# Mutating an antibody Fv against a hydrogenase maturation factor

The target is a hydrogenase maturation factor, or possibly one domain of it. The site of interest spans a helix, neighboring strands and several loops.

Target sequence: MEKMYSYKGFEVTVKLLDVRAVSSEFTYGPPVGYVAEARICTAEPRRPIGVPIRLVAEGNRVFGTIDDALAAGFGAAQHAIDDRAAP

Starting Fv: VH: QVQLVQSGAEVKKPGASVKVSCKASGYNFISSSINWVRQATGQGLEWMGWIIIKLRIAGYAQKFQGRVTMTRNTSISTAYMELSSLRSEDTAVYYCARPHSKREPGFFAYWGQGTTVTVSS VL: QSVLTQPPSVSAAPGQKVTISCSGSSSIIRYYGVSWYQQLPGTAPKLLIYDDNKRPSGIPDRFSGSKSGTSATLGITGLQTGDEADYYCGTRELFSFSSWVFGGGTKLTVL

The two are predicted to dock like this:
């Protein structure tokens, strides 16, 4: 699952990673939750600004829904973009 | 004016856990992240991870994933780092640090005084 | 063992100039800003230079930074005995799960 956003002239891509219960045979059944990875690129030329970062909720919790994971990934990227402003 | 004040030194045995606190003042605590960096005696600085206070979201260096937990309590403007399954190699000074208000992590303008954690048998 | 390589020590007399190098791969140095930190004995690190060559408020202009290729340099002129400290470079790591890296540090001795 991957979604693109625009924020303050940057392109943000949020990719979700499924978290599944450990199984000895197959990873079968719905995911327990999601981890978000955010990537930020400039628009022209398109260049990555930072390394994609895996994000979890406070206390090492995974995100329970796709929507929550996407919002977390985009929110973290917005925070990183806002933190780049000069003093 | 920006100040990060950390909890006192700790002595732990291998296998135990330690939780270090970092109380922030002089700025809007939820407007920034808190980063954790450690330094073993005579060694360099090692980034452990960060917590985005407003969003309640943490990211950890791969080396510490599974052993580190970062949390915060906004009512007392305090961040926490807990490291479990301690080994002698975890003996270090642990710092909290805040980026410059509008900069990416890696530009740590504000540092706590450090918390010495000693892991010995 | 550090991803960013610094000389372990440098020395010079008061009033002189020194430079401290910080080198790494292009995936680490070329794409992100380099910062420099001063650590006086028994204290927390203090930011000296950010974004390759910018000084925070309160840092005197005898501290300077530059970057060329895969190498960054901290310059200190007019050396004072109070400059005796450990100096670290730091930046981001492009292809690792670690988001930030520091150099191994350089001990500056002022004679």
């Amino acid at each position: 699952m991957e979604k693109m956003y625009s924020y303050k002239g940057f392109e943000v891509t949020v990719k979700l990673l499924d978290v599944r219960a450990v199984s000895s045979e197959f990873t079968y059944g719905p995911p327990v939750g999601y981890v978000a990875e955010a990537r930020i690129c400039t628009a022209e030329p398109r260049r990555p600004i930072g390394v994609p970062i895996r994000l979890v909720a406070e206390g090492n919790r995974v995100f329970g829904t796709i929507d929550d994971a996407l919002a977390a990934g985009f929110g973290a990227a917005q925070h990183a973009i806002d933190d780049r402003a000069a003093p | 004016q920006v100040q990060l004040v950390q909890s006192g030194a700790e002595v732990k045995k291998p296998g135990a856990s330690v939780k270090v606190s970092c109380k922030a003042s002089g700025y809007n605590f939820i407007s920034s992240s808190i980063n954790w960096v450690r330094q073993a005696t005579g060694q360099g600085l090692e980034w452990m991870g960060w917590i985005i206070i407003k969003l309640r979201i943490a990211g950890y260096a791969q080396k510490f994933q599974g052993r580190v937990t970062m949390t915060r309590n906004t009512s007392i403007s305090t961040a926490y780092m807990e490291l479990s399954s301690l080994r002698s190699e975890d003996t270090a000074v642990y710092y909290c640090a805040r980026p410059h208000s509008k900069r990416e992590p890696g530009f740590f303008a504000y540092w706590g005084q450090g918390t010495t954690v000693t892991v010995s048998s | 063992q550090s991803v960013l390589t610094q000389p372990p020590s440098v020395s010079a007399a008061p009033g002189q100039k020194v430079t401290i190098s910080c080198s790494g791969s292009s995936s680490i140095i070329r794409y992100y800003g380099v910062s420099w930190y001063q650590q006086l004995p028994g204290t927390a690190p203090k930011l000296l230079i950010y974004d390759d060559n910018k000084r925070p408020s309160g840092i005197p202009d005898r501290f300077s930074g530059s970057k060329s290729g895969t190498s960054a340099t901290l310059g200190i002129t007019g050396l004072q005995t109070g400059d005796e400290a450990d100096y670290y470079c730091g930046t981001r790591e492009l292809f690792s799960f670690s988001s930030w890296v520091f150099g191994g540090g350089t001990k500056l001795t002022v004679l």

Every structure and effect on binding described here comes from computation, not experiment. Binder residues are labeled VH or VL, and numbering is sequential along each chain.

## Step 1: VH Arg103Gly

As a variant of the starting design, VH Arg103Gly is predicted to be a stronger binder. The starting Fv has no reliable placement on the target, whereas this variant does. Gly103, in CDR-H3, makes no lasting contact, so the benefit may come from removing an awkward side chain or freeing the loop. The mutation is kept.

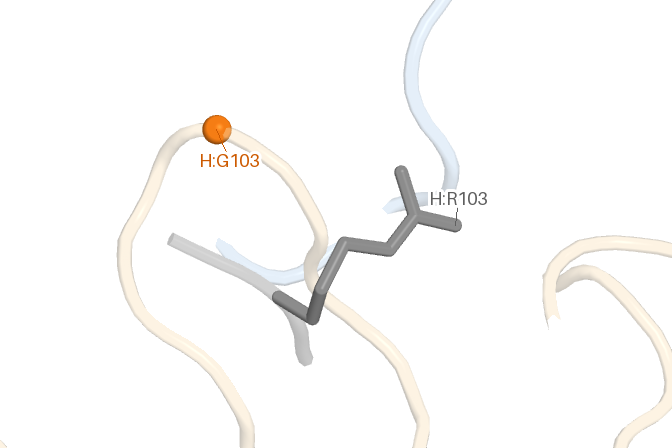
VH Arg103Gly, with the old binder laid onto the new pose, the old side chain gray and the new residue orange; target residues, blue in close-ups, are too distant to appear. In every panel, a dashed line is a polar contact in that particular model; a bond that most other predictions lack is treated as absent in the text.

## Step 2: VH Trp50Arg

The VH Trp50Arg variant is predicted to bind far worse. Trp50 in CDR-H2 rests against target His79, and with arginine the complex cannot be modeled reliably. A flat aromatic ring probably suits this helix face better than a flexible, charged chain. Trp50 stays.

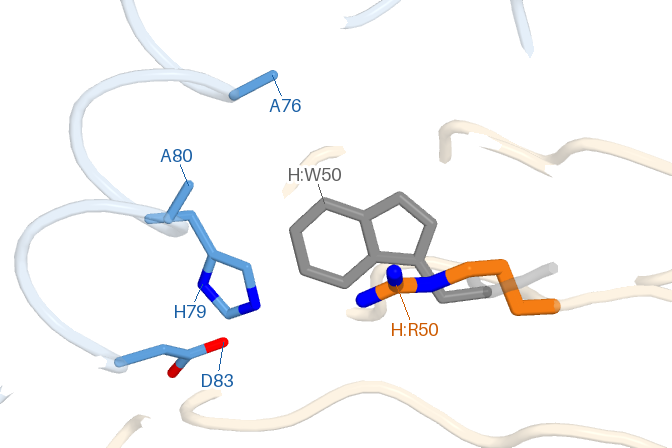
VH Trp50Arg beside target Ala76, His79, Ala80 and Asp83.

## Step 3: VH Ile57Val, VH Lys102Arg and VL Phe97Val

Adding these three mutations should make binding tighter. In CDR-H2, VH Val57 keeps isoleucine's contacts with target Leu55 and Ala72 and adds Phe63. In CDR-L3, VL Val97 retains target Ala38, Ile40, Ala76 and Ala77 but gives up Ile53, Leu55 and Ala80. VH position 102 has no stable contact before or after. Smaller hydrophobic side chains may fit more snugly, though no single mutation can be credited. All three carry forward.

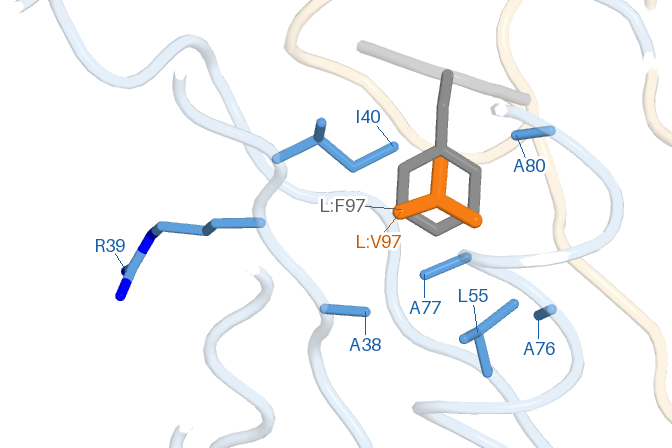
VL Phe97Val among target Ala38, Ile40, Leu55, Ala76, Ala77 and Ala80.

## Step 4: VH Gly59Glu and VH Gly106Lys

Against the target, this variant is expected to perform far worse than the best design so far. VH Gly59 grazes target Ile53, Arg54 and Leu55, while VH Gly106 shares a backbone hydrogen bond with target Asp83. The variant has no dependable binding mode, perhaps because one or both positions lack room for a long side chain. The glycines remain.

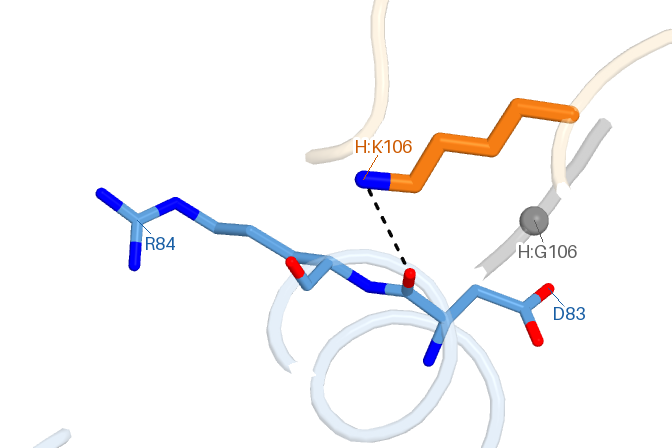
VH Gly106Lys near target Asp83 and Arg84.

## Step 5: VH Val57Trp, VH Gly106Tyr and VL Ser98Phe

In the model, this trio seems highly unfavorable to binding. Beforehand, VH Val57 nestles against target Leu55, Phe63 and Ala72, VH Gly106 bonds to target Asp83, and VL Ser98 brushes target Ile53 and Leu55. With aromatic rings at all three, no convincing complex emerges, plausibly because of crowding. None is kept.

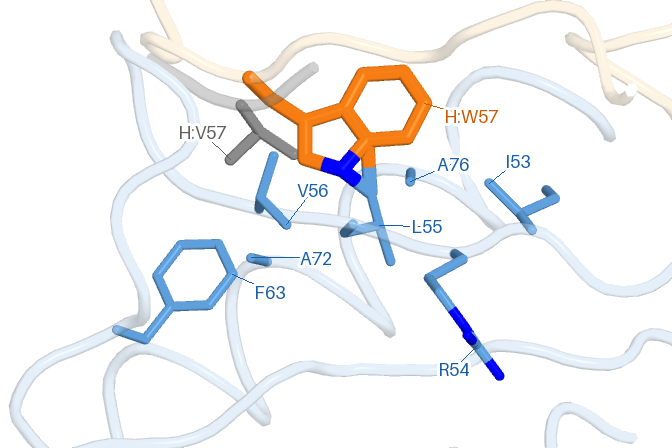
VH Val57Trp with target Leu55, Phe63, Ala72 and Ala76.

## Step 6: VH Trp50Tyr, VH Ala58Ile and VL Tyr31Phe

As a variant of the best design so far, this combination is predicted to be about equally effective. VH Ile58 preserves the backbone hydrogen bond to target Val56 and adds packing along Val56, Ala57 and Glu58. VL Phe31 keeps target Thr42 and adds Phe10.

However, VH Tyr50 leaves target His79 and only skims Leu55, and VH Gly106 loses its bond to target Asp83. Gains and losses may cancel, and the set is not adopted.

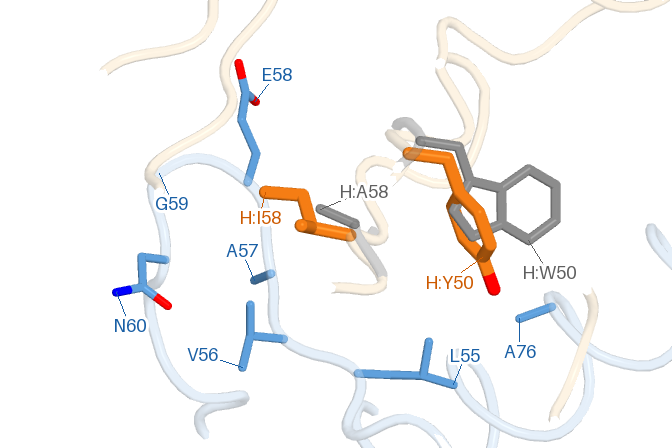
VH Ala58Ile and VH Trp50Tyr with target Leu55, Val56, Ala57, Glu58 and Ala76.

## Step 7: VL Phe95Arg

The VL Phe95Arg variant is predicted to bind better. Phe95 in CDR-L3 contacts target Ile40, Cys41, Arg47, Pro48 and Ile49. Arginine retains only the last two, but neighboring VL Leu94 now meets target Ile40. Removing the ring may let the loop settle differently. Arg95 is kept.

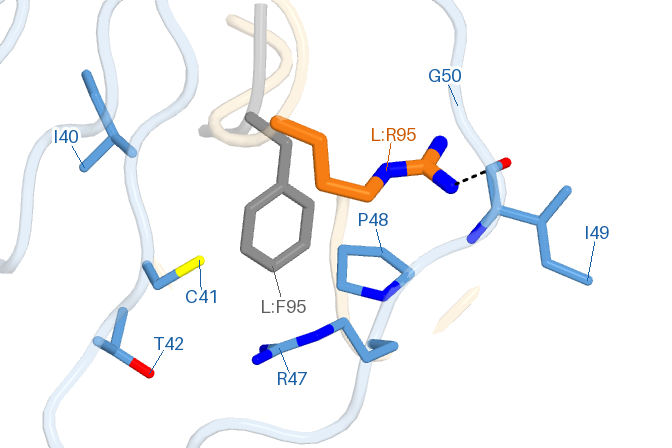
VL Phe95Arg beside target Ile40, Cys41, Arg47, Pro48 and Ile49.

## Step 8: VH Ile51Val and VH Arg56Ala

Adding this pair should make binding weaker. VH Ala56 keeps the backbone hydrogen bond with target Glu58 but loses arginine's salt bridge to it. VH Val51 loses a faint contact with the same glutamate. The missing charge pair is a plausible cause, although the mutations are not tested separately. Both are dropped.

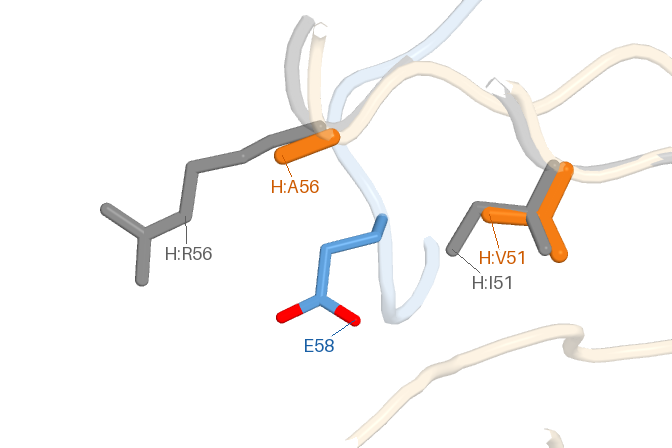
VH Arg56Ala and VH Ile51Val around target Glu58.

## Step 9: VL Arg92Leu

The VL Arg92Leu variant is expected to perform far worse than the best design so far. Arg92 in CDR-L3 forms a salt bridge with target Asp83, and with leucine the Fv finds no reliable position. This end of the target helix probably calls for a long side chain that can donate hydrogen bonds. Arg92 stays.

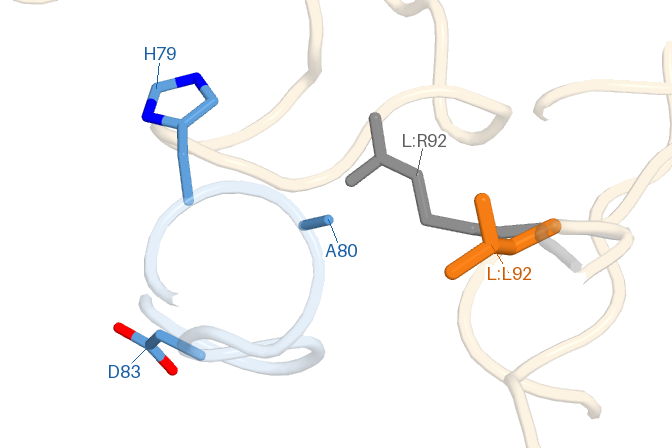
VL Arg92Leu near target His79, Ala80 and Asp83.

## Step 10: VL Tyr32Glu and VL Ser98Asn

Placed in the best design so far, this pair seems highly favorable to predicted binding. VL Tyr32 in CDR-L1 bonds to the backbone of target Ala80 and lies against Arg84, whereas Glu32 has no persistent contact here. VL Asn98 trades serine's light touch on target Ile53 for packing against Ala80.

Nearby, VL Arg92 exchanges its salt bridge for a hydrogen bond to the target Ala80 backbone, so that bridge itself appears dispensable. VL Leu94 also reaches target Ala80, and VL Ser96 gains a backbone hydrogen bond with target Ile53. This rearrangement may explain the gain. Both mutations carry forward.

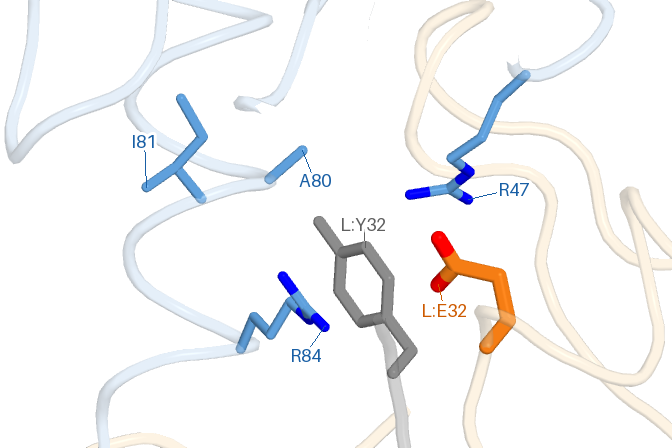
VL Tyr32Glu with target Arg47, Ala80, Ile81 and Arg84.

## Step 11: VH Ser33Thr and VH Ile51Lys

This variant is predicted to be a much weaker binder. VH Thr33, like serine, only grazes target His79, and VH Lys51 gains a salt bridge with target Glu58. Elsewhere, though, backbone hydrogen bonds vanish between VH Met70 and target Gly59 and between VL Ser96 and target Ile53, as does the salt bridge from VH Arg102 to target Asp82. A new charge pair apparently cannot offset these losses. Neither mutation is kept.

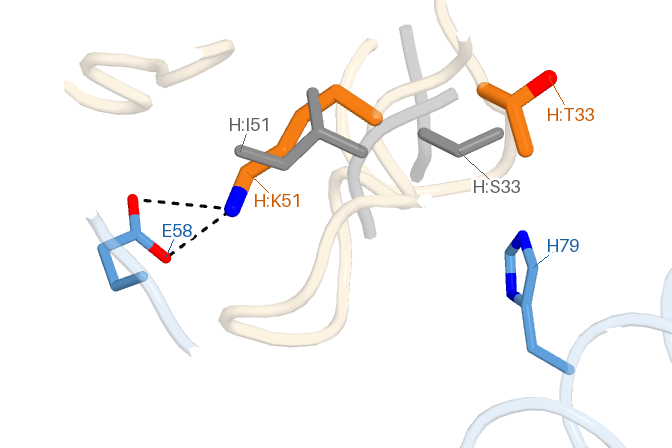
VH Ile51Lys and VH Ser33Thr with target Glu58 and His79.

## Step 12: VH Pro99Leu, VH Glu104Leu and VL Trp100Glu

The triple variant is computed to bind better. Slight contacts from VH Pro99 to target Asp83 and from VH Glu104 to target Pro87 disappear, and none of the new residues steadily touches the target. VH Ser33 now sits against target His79, but the contacts otherwise leave the gain unexplained. All three are kept.

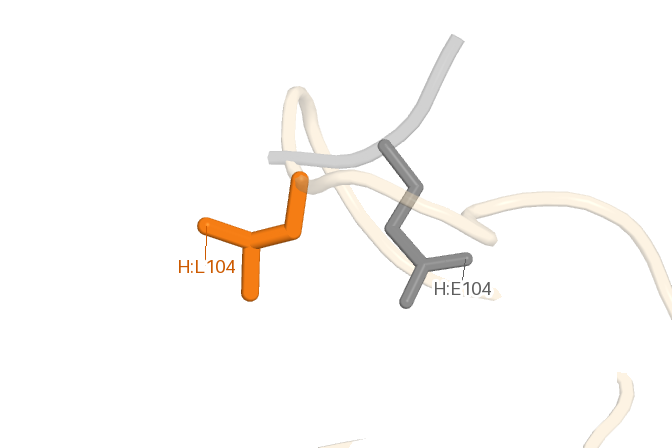
VH Glu104Leu, with no target residue near enough to draw.

## Step 13: VH Ser33Ala and VH Gly59Arg

Adding these mutations should make binding far weaker. VH Ser33 in CDR-H1 hydrogen-bonds to target His79, and VH Gly59 lies lightly against target Ile53, Arg54 and Leu55. The variant yields no trustworthy complex, which could reflect the lost hydroxyl, the added bulk or both. The pair is rejected.

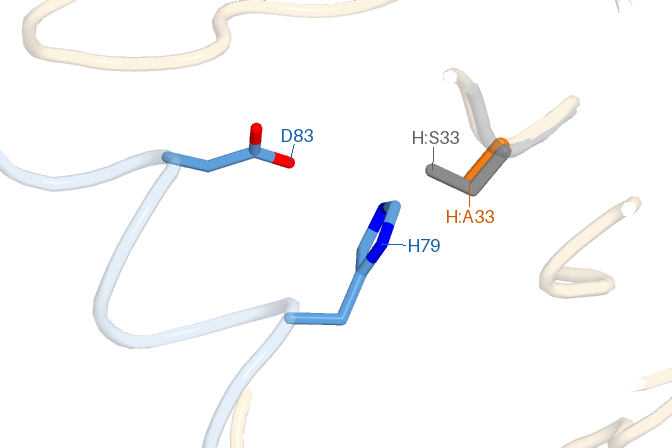
VH Ser33Ala, laid onto the earlier design's pose, beside target His79 and Asp83.

## Step 14: VH Ser33Phe, VH Ala58Val and VL Arg92Leu

Against the target, this variant is predicted to perform far worse. The original residues hydrogen-bond to target His79, Val56 and Ala80, respectively, and their replacements leave the binding mode uncertain. VL Arg92Leu is damaging alone in step 9 and is a likely contributor here. None carries forward.

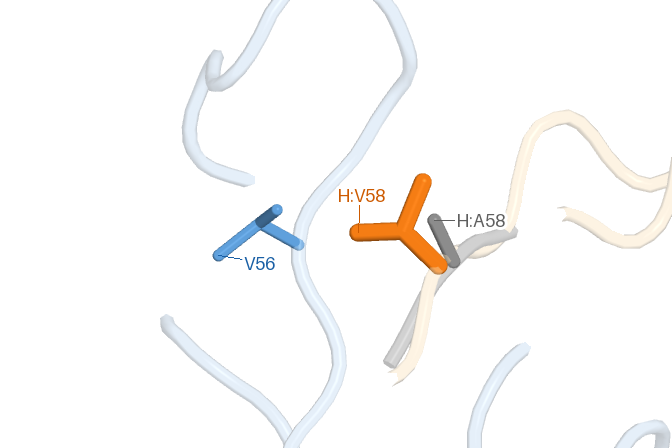
VH Ala58Val next to target Val56.

## Step 15: VL Arg92Asp and VL Ser96Val

In the model, this pair seems unfavorable to binding. VL Asp92 loses the bond to target Ala80 and only brushes Arg84. VL Val96 swaps the backbone bond with target Ile53 for packing against Leu55 and Ala76. The Fv shifts, and VL Arg95 loses its backbone bond to target Ile40. The new packing is apparently a poor substitute for these hydrogen bonds, and both mutations are dropped.

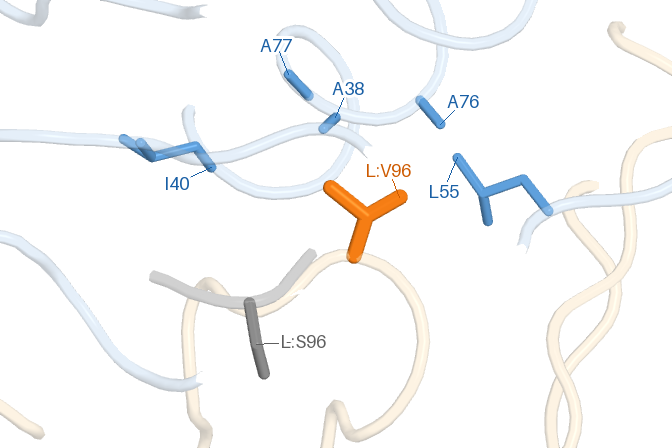
VL Ser96Val, with the old binder laid onto the new pose, among target Ala38, Ile40, Leu55, Ala76 and Ala77.

## Step 16: VL Glu32Trp

As a variant of the best design so far, VL Glu32Trp is predicted to be a weaker binder. By this stage, Glu32 forms a salt bridge with target Arg84. Tryptophan instead leans on target Ile49 and Arg84, while VH contacts with target Ile53, Asn60 and Asp83 are lost. As with the earlier tyrosine, an aromatic ring may suit this spot less well than an acid. Glu32 stays.

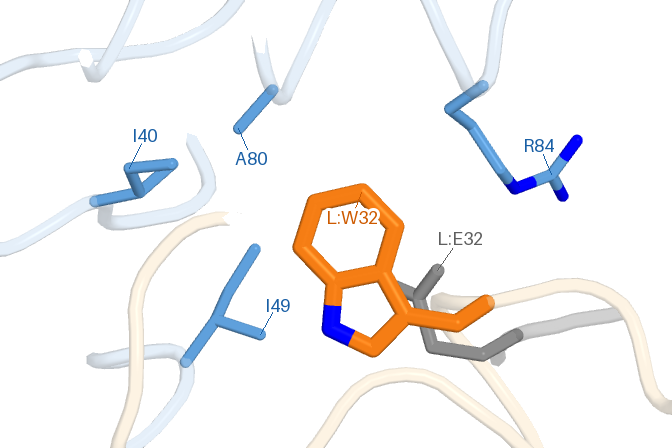
VL Glu32Trp with target Ile40, Ile49, Ala80 and Arg84.

## The final design and what the target wants

The best design is that of step 12, predicted to bind far better than the start. Its VH carries Ile57Val, Pro99Leu, Lys102Arg, Arg103Gly and Glu104Leu. Its VL carries Tyr32Glu, Phe95Arg, Phe97Val, Ser98Asn and Trp100Glu.

Final Fv: VH: QVQLVQSGAEVKKPGASVKVSCKASGYNFISSSINWVRQATGQGLEWMGWIIIKLRVAGYAQKFQGRVTMTRNTSISTAYMELSSLRSEDTAVYYCARLHSRGLPGFFAYWGQGTTVTVSS VL: QSVLTQPPSVSAAPGQKVTISCSGSSSIIRYEGVSWYQQLPGTAPKLLIYDDNKRPSGIPDRFSGSKSGTSATLGITGLQTGDEADYYCGTRELRSVNSEVFGGGTKLTVL

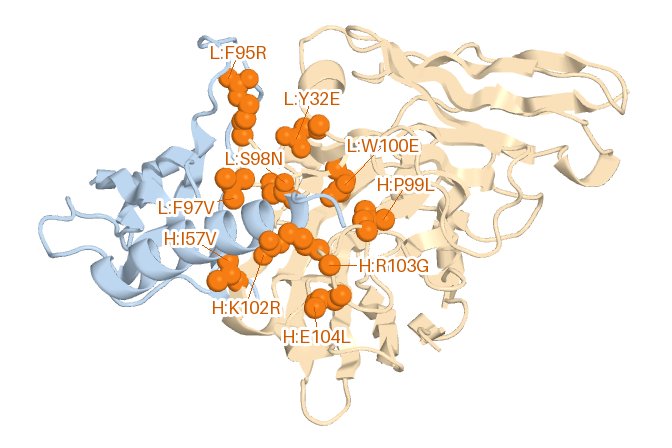
The final complex, with the target pale blue, the binder pale orange and side chains that differ from the start as orange spheres.

The predictions favor designs with compact hydrophobic side chains at VH 57 and VL 97, facing the target's alanine-rich helix and adjacent strands. Target His79 is best served by VH Trp50 and Ser33. Around the charged end of the helix, the favored arrangement has VL Arg92 bonded to target Ala80, VL Glu32 paired with target Arg84, and VH Arg102 paired with target Asp82. Arginine is also preferred at VL 95 and, less certainly, at VH 56.

The predictions further favor preserving the backbone hydrogen bonds from VH 56, 58 and 70 to target Glu58, Val56 and Gly59, and from VL 95 and 96 to target Ile40 and Ile53. They argue against arginine at VH 50 or 103, against replacing VL Arg92 and, on the evidence of combined mutations only, against bulky side chains at VH 57, 59 and 106.